Part of this target's surface asks two things of a binder at once. Helical residues K50, D54, R55, R58, E62 and D89 offer charge, while L61, V66, L68, L80, M81 and I92 offer greasy surface close by. A binder must cover the nonpolar part without leaving the charged groups poorly matched. The target is 4-aminobutyrate aminotransferase from Legionella cherrii, possibly only one domain of it, and the binder is a nanobody. Models built the interfaces and computation judged their binding; nothing here was measured in a laboratory.

Target sequence: MKHVSTLSKVLHTKLSGFKEKYEIVGDFRGLGVMQAIELVEDKTTKEPNKAAADRLTRFCLEHGLVVLSCGGYGNVIRLLMPLSTDVNDLEIGLSIIEKGLKTL

Starting nanobody: QVQLQESGGGLVQAGGSLRLSCAASGTILSNDILGWYRQAPGKEREFVAAILPGGNLLYADSVKGRFTISRDNAKNTVYLQMNSLKPEDTAVYYCAVIRPRGSLTRVTYYWGQGTQVTVSS

Predicted structure:
Amino acid sequence: MKHVSTLSKVLHTKLSGFKEKYEIVGDFRGLGVMQAIELVEDKTTKEPNKAAADRLTRFCLEHGLVVLSCGGYGNVIRLLMPLSTDVNDLEIGLSIIEKGLKTL
Amino acid sequence: QVQLQESGGGLVQAGGSLRLSCAASGTILSNDILGWYRQAPGKEREFVAAILPGGNLLYADSVKGRFTISRDNAKNTVYLQMNSLKPEDTAVYYCAVIRPRGSLTRVTYYWGQGTQVTVSS
Repeated sequence: MKHVSTLSKVLHTKLSGFKEKYEIVGDFRGLGVMQAIELVEDKTTKEPNKAAADRLTRFCLEHGLVVLSCGGYGNVIRLLMPLSTDVNDLEIGLSIIEKGLKTL
Repeated sequence: QVQLQESGGGLVQAGGSLRLSCAASGTILSNDILGWYRQAPGKEREFVAAILPGGNLLYADSVKGRFTISRDNAKNTVYLQMNSLKPEDTAVYYCAVIRPRGSLTRVTYYWGQGTQVTVSS
């Protein structure tokens, strides 16, 4: 799946960058296009930050991006992404997520 | 194509309760977001509550703990249970279906006609 591999690489690169850049992003994980970020109160303790996840989800929705919240504490965010997603649309979606992270 | 019809609005005293219903005609898709918005006179329409794909619920801070969104798939109906109502909740309440359109960043909003909720002090 060459296209799915391309989407997976874009996701991995961008989400890894969010983890490095934003204190509220404690981790990223997943396989292929099922990659997600974990929002935390603090990177050291990794205490779950559901409030941040809810705010980010609402921000994304208001900007036309649907994301899923998951995980046992509701603090993990992933994209609702068909396998046929255009790479440019993925990059726009990740840009919306980053704008939302800047507001947290 | 989805058409939405709200019902259940009305006049209620502060502290009271109302239950809004939104009947959908047409098909609700598994990736649709089901939501409630409201608009007071002279103000912008604001988010109230939503059911996300997968069933997770989202609420505006101003209604959290007081309002509950739910659905009945058999009746193709979305509900908003509103408890502990305040005069500030007075608005026209709109049901919405938000449908992704084949890409991450494109959605279509389907709106109902709205139902008036008036909370007297």

Residues are numbered sequentially along each chain, not by an antibody scheme. In the starting model, the binder's CDR3 residue L104 reached into a pocket formed by the target's L65, L79, M81, T85 and L90. CDR2 contributed L58, against D54 and R58 of the target, and N56, which hydrogen-bonded to S69. Framework residue K64 formed a salt bridge with the target's D54. This nanobody was the first incumbent, the design against which each candidate was compared.

The first candidate carried two CDR3 edits, S103→A and L104→Q. With both in place, the complex was predicted to be less stable, and the incumbent stayed. S103 had rested on the target's D89, and L104 had filled the nonpolar pocket. The model placed neither replacement confidently. A plausible reason is that glutamine's polar end suits such a pocket poorly, though the two edits were not separated.

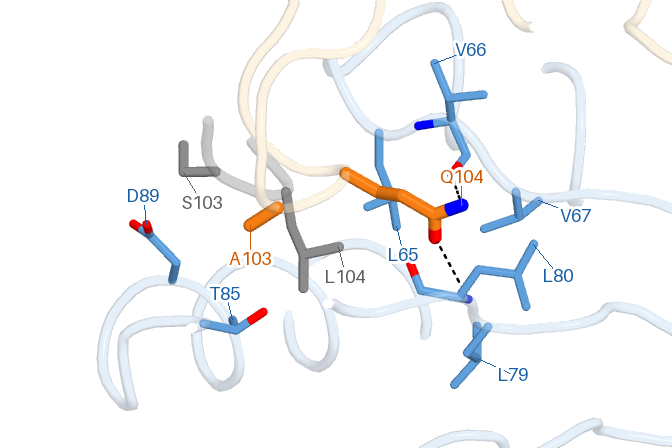
Close-up of S103→A and L104→Q near target residues L65, L79, L80, T85 and D89, with the old side chains gray, the new ones orange and the target's residues blue. Dashes in these pictures mark polar contacts in a single prediction; the text follows the consensus of the predictions, so the two can differ.

The next candidate changed one CDR3 residue, I98→S. The computed call was worse, and the incumbent was kept. I98 had lain against the target's L61, a contact between two aliphatic side chains. S98 had no reliable position in the model. Serine is smaller and polar, so the likely cost was the loss of nonpolar contact with L61.

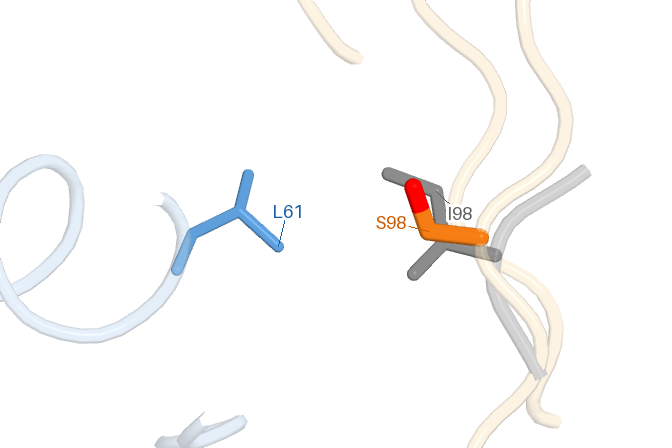
Close-up of I98→S beside target residue L61.

Another candidate paired Y59→R in CDR2 with T105→S in CDR3. The predicted change in binding was a large decrease, so the incumbent remained. Y59 had made only slight contact with the target's R58, while T105 had sat against I92. Neither new residue was confidently placed. One possible reason is that arginine brought a second positive charge near R58, but the pairing leaves the blame unassigned.

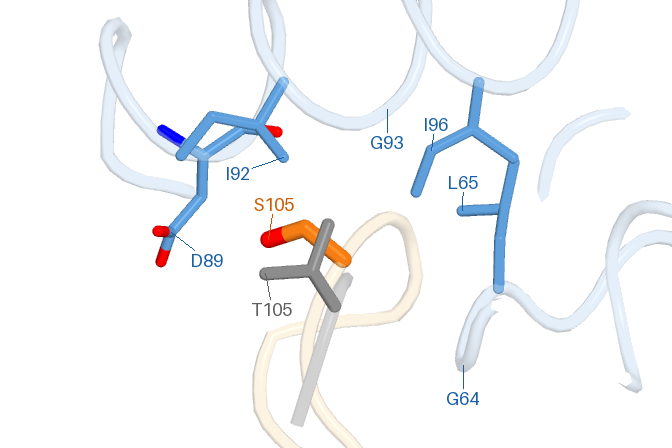
Close-up of T105→S with target residues G64, L65, D89, I92 and G93.

A single CDR3 edit, Y109→W, came next. Relative to the incumbent, it was predicted to weaken the association with the target severely, and it was not carried forward. Y109 had only grazed the target's L61, and W109 had no dependable position. Tryptophan is bulkier than tyrosine, so crowding is a reasonable inference, but the contacts do not demonstrate it.

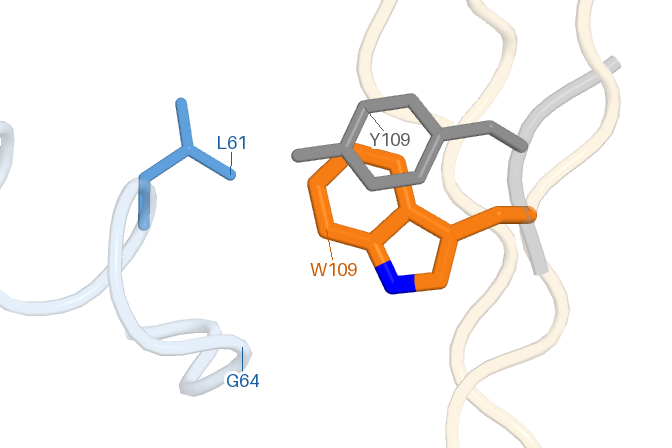
Close-up of Y109→W near target residues L61 and G64.

The following candidate combined L52→M in CDR2 with L104→G in CDR3. It was predicted to engage the target more strongly than the incumbent did, and it became the new incumbent. M52 kept the contact with the target's T57 that L52 had made. G104 gave up the whole side-chain contact with the pocket, but its backbone now hydrogen-bonded to the backbone of V66. Elsewhere, N56 gained a hydrogen bond to D54, L58 also met T57, and the backbone of Y59 bonded to R58; N31 lost its contact with L80. Glycine's lack of a side chain may have let the loop come closer, although the gain belongs to the pair.

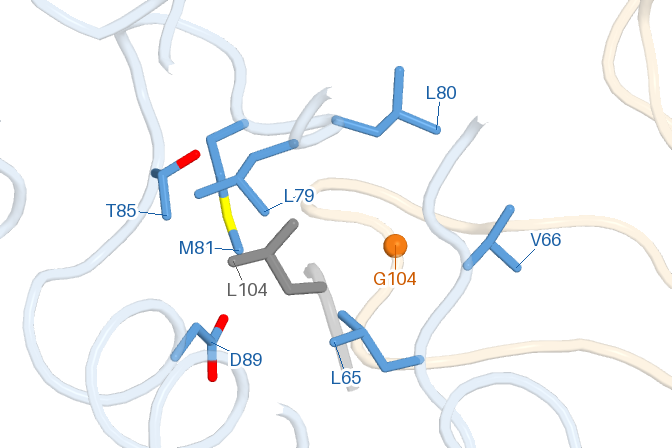
Close-up of L104→G with target residues L65, V66, L79, M81 and T85.

Two conservative CDR3 edits followed, S103→T and Y109→F. The complex was predicted to be about as stable as before, so the incumbent was retained. T103 kept S103's contact with the target's T85. Y109 had touched L61 only lightly, and F109 held no steady contact at all. I33 also lost its contact with L61. Since phenylalanine lacks tyrosine's hydroxyl, that group probably contributed little here, unless the two edits offset each other.

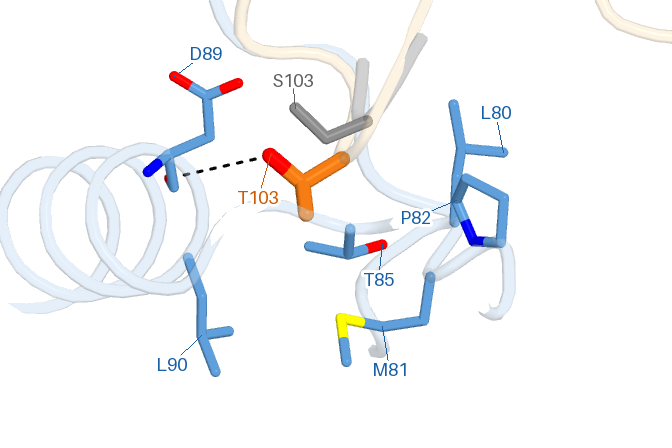
Close-up of S103→T near target residues L80, M81, T85 and D89.

The next edit, T105→G, stood alone in CDR3. The call, again a computed one, was worse, and the incumbent held. T105 had brushed the target's G64, L65, D89 and G93. In its place, the backbone of G105 hydrogen-bonded to V66, but G104 lost its own backbone bond to that same residue, and S103 came away from T85. The bond had in effect moved along the loop while a side chain disappeared, and that missing side chain is the likeliest cost.

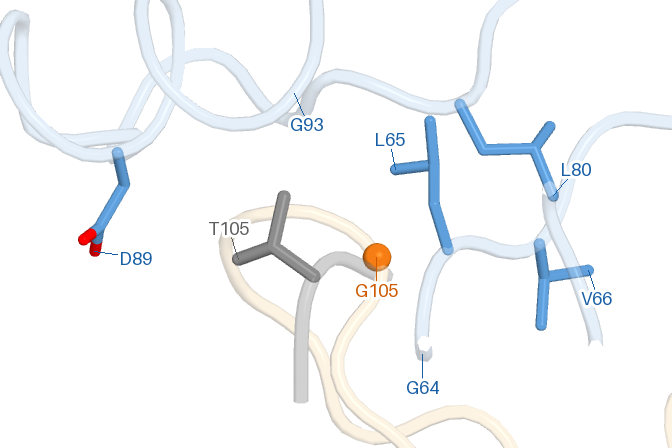
Close-up of T105→G with target residues G64, L65, V66, D89 and G93.

In CDR2, L58→V was tried by itself. The predicted change in binding was a large decrease, leaving the incumbent in place. L58 had packed against the target's D54, T57 and R58, and V58 had no confident placement. Valine is shorter than leucine, so it may simply have covered less of this helix.

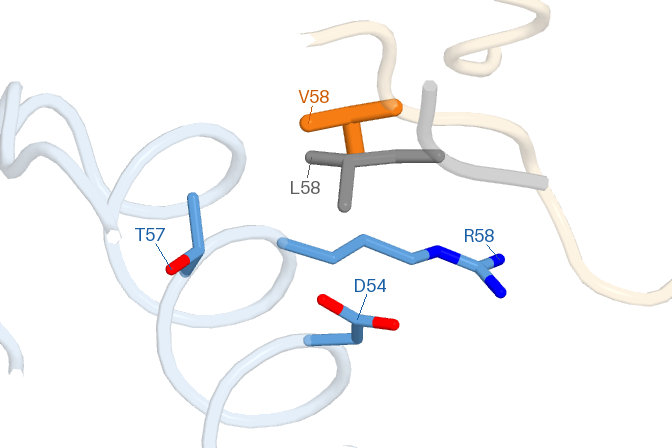
Close-up of L58→V against target residues D54, T57 and R58.

Two more CDR2 edits came together, N56→Y and Y59→Q. Relative to the incumbent, they were predicted to weaken the association greatly, and the incumbent was unchanged. N56 had hydrogen-bonded to the target's K50, D54 and S69. Y56 kept only the bond to D54 and lay against S69. At position 59, the backbone bond to R58 gave way to a glancing contact. M52 also lost T57, and L58 lost D54. The larger aromatic ring may have disturbed this compact polar network, but Q59 could share the responsibility.

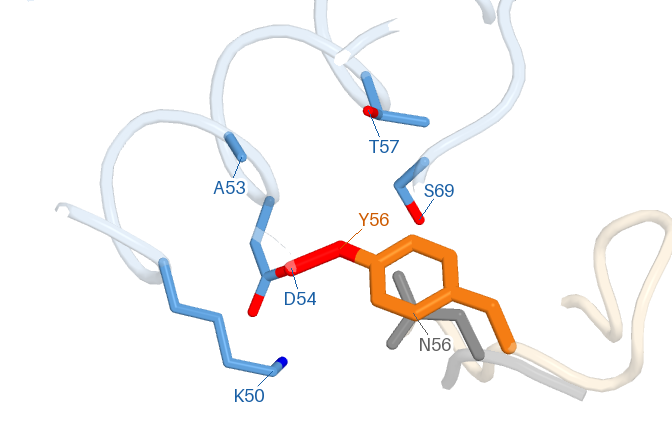
Close-up of N56→Y with target residues K50, D54, T57 and S69.

The next pair was M52→G in CDR2 and G102→I in CDR3. This candidate was predicted to engage the target far less strongly than the incumbent, which therefore stood. M52 had packed on the target's T57, whereas G102 had barely met P82. The model settled on no position for either new residue. Glycine removes the side chain that covered T57, but the bulk added at 102 may have mattered as much.

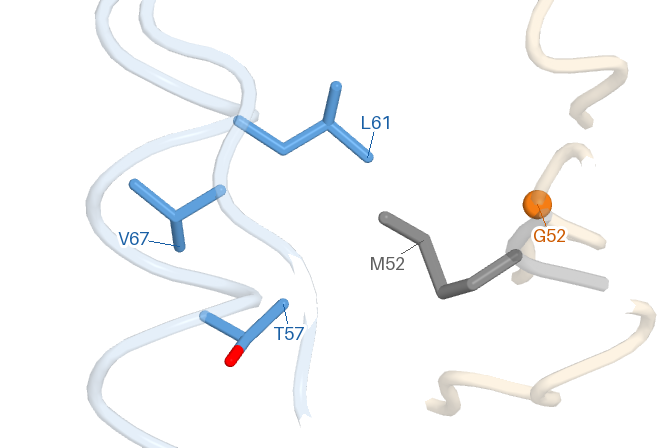
Close-up of M52→G with target residues T57, L61 and V67.

Position 105 was then edited alone, T105→V. With valine there, the complex was predicted to be more stable, and this candidate became the incumbent. T105 had made only light contacts; V105 packed against the target's D89. G104 kept its backbone bond to V66 and added one to L80, while S103 lost T85. Valine is about the size of threonine but less polar, which probably suits the nonpolar residues nearby.

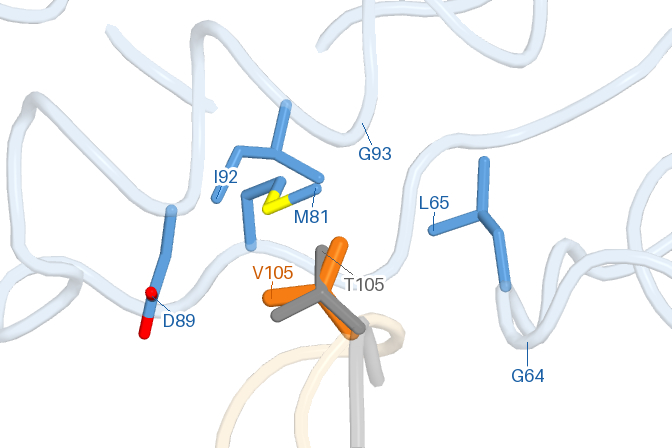
Close-up of T105→V with target residues G64, L65, M81, D89 and I92.

In CDR1, I33→L was tested alone. The predicted call was worse, so the incumbent was kept. I33 had packed on the target's V66, and L33 touched both V66 and L61. By contact alone it should have been no poorer, so the contacts do not explain the result.

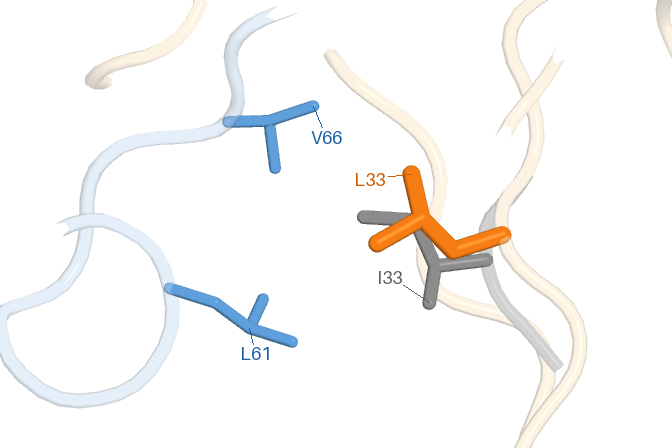
Close-up of I33→L with target residues L61 and V66.

The next candidate joined N56→H in CDR2 to S103→V in CDR3. The predicted binding change was a large decrease, and the incumbent survived. N56 had bonded to the target's K50, D54 and S69, but H56 kept only D54. V103 did better by its own contacts, packing on M81, T85 and L90 where S103 had made light ones. Yet M52 lost T57, and G104 lost both backbone bonds, to V66 and L80. The added nonpolar contact apparently did not repay the lost hydrogen bonds, whichever edit caused them.

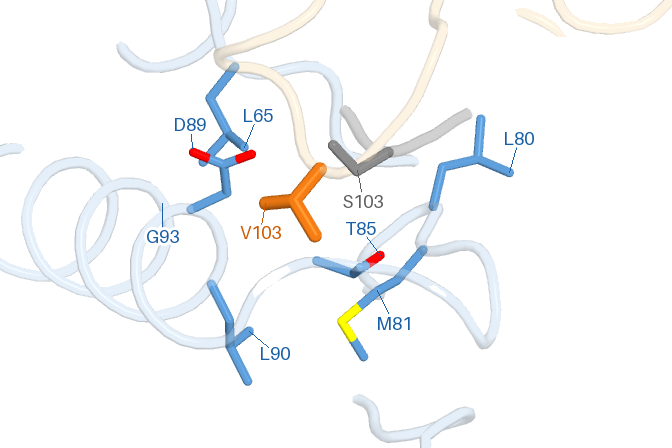
Close-up of S103→V with target residues L80, M81, T85, D89 and L90.

Two neighboring CDR3 edits followed, G104→L and V105→G. Relative to the incumbent, they were predicted to weaken the association markedly, and neither was adopted. L104 packed on the target's L65 and L90, but the backbone bonds G104 had made to V66 and L80 were gone. G105 only skimmed G64 and L65, where V105 had packed on D89. N56 lost its bond to K50, and R106 lost its salt bridge with D89. The likely cost was the loss of polar pairings that leucine's contacts could not replace.

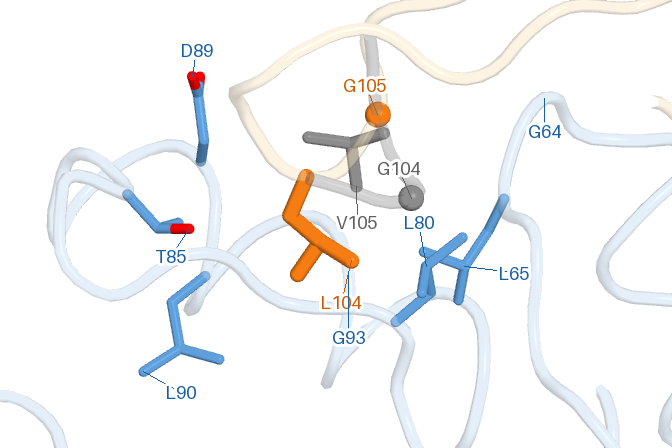
Close-up of G104→L and V105→G with target residues G64, L65, L80, D89 and L90.

Another CDR3 pair was V105→I with V107→L. It was predicted to engage the target more strongly than the incumbent did, and it took over as incumbent. V105 had packed on the target's D89; I105 packed on L65, M81, D89 and I92. L107 packed on G64 and V66, which V107 had only grazed. P100 lost its contact with V66. Both larger aliphatic side chains covered more nonpolar surface, a likely reason for the gain, though their shares are unknown.

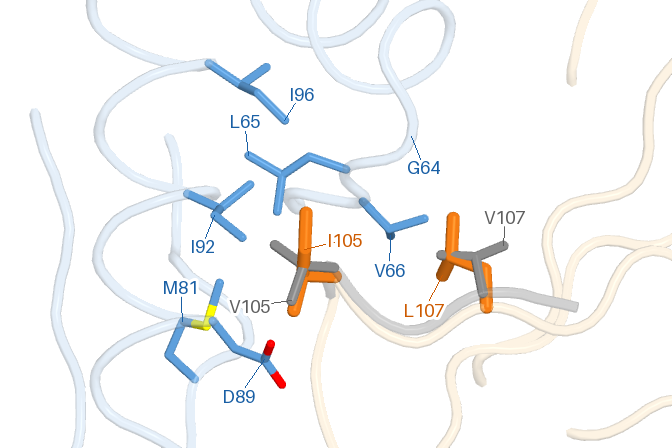
Close-up of V105→I and V107→L with target residues G64, L65, V66, M81 and I92.

The last candidate combined M52→A in CDR2 with L107→F in CDR3. Its complex was predicted to be far less stable, so the incumbent was not replaced. M52 had made light contacts with the target's T57, L61, V66 and V67, and L107 had packed on G64 and V66. Neither A52 nor F107 was placed confidently. Alanine offers less surface and phenylalanine a bulky ring; either could have done the harm.

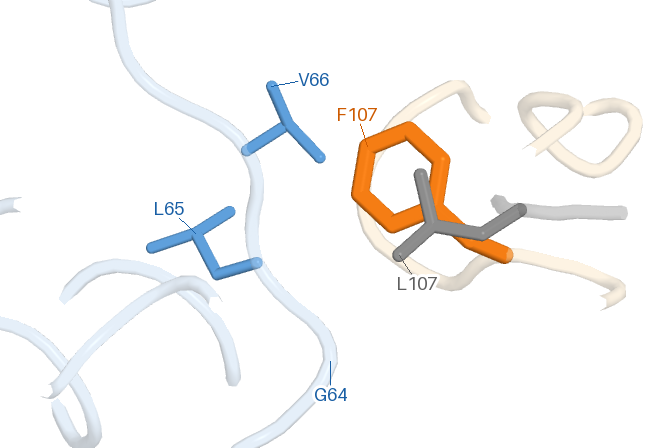
Close-up of L107→F with target residues G64, L65 and V66.

The best design was therefore the incumbent carrying L52→M, L104→G, T105→I and V107→L, predicted to bind far better than the starting nanobody.

Best nanobody: QVQLQESGGGLVQAGGSLRLSCAASGTILSNDILGWYRQAPGKEREFVAAIMPGGNLLYADSVKGRFTISRDNAKNTVYLQMNSLKPEDTAVYYCAVIRPRGSGIRLTYYWGQGTQVTVSS

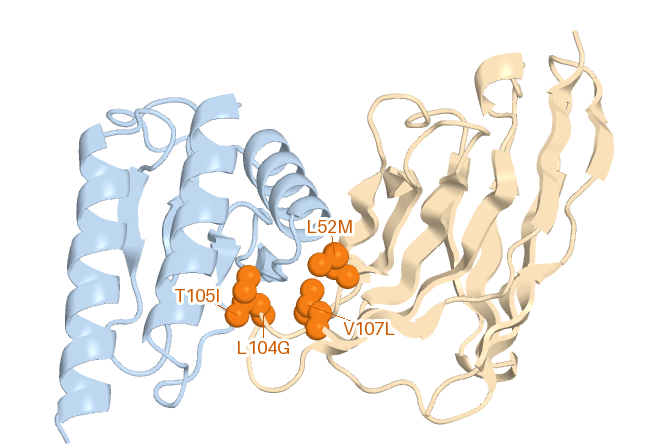
The whole complex, with the target pale blue, the binder pale orange and the side chains that differ from the start shown as orange spheres.

What the predictions favor is a CDR3 that combines backbone hydrogen bonds with aliphatic cover. Glycine at 104 allowed bonds to the target's V66 and L80, although its benefit was never isolated. Position 105 wants a branched aliphatic side chain: valine alone beat threonine, glycine alone lost to it, and isoleucine did well alongside L107. Leucine at 107 is favored with less certainty, and phenylalanine there is a risk. R106 can pair its positive charge with D89.

In CDR2, L58 should stay, since even valine was costly. N56 is best left as a small polar residue able to reach D54 and S69; tyrosine and histidine both appeared in much poorer pairs. Keeping Y59 is prudent for the same reason, and M52 looks safer than glycine or alanine. Isoleucine is favored at 33 and 98. At 109, tryptophan should be avoided, while phenylalanine seems tolerable. The broader caution is that extra side-chain contact did not guarantee a better prediction, especially when hydrogen bonds were lost with it.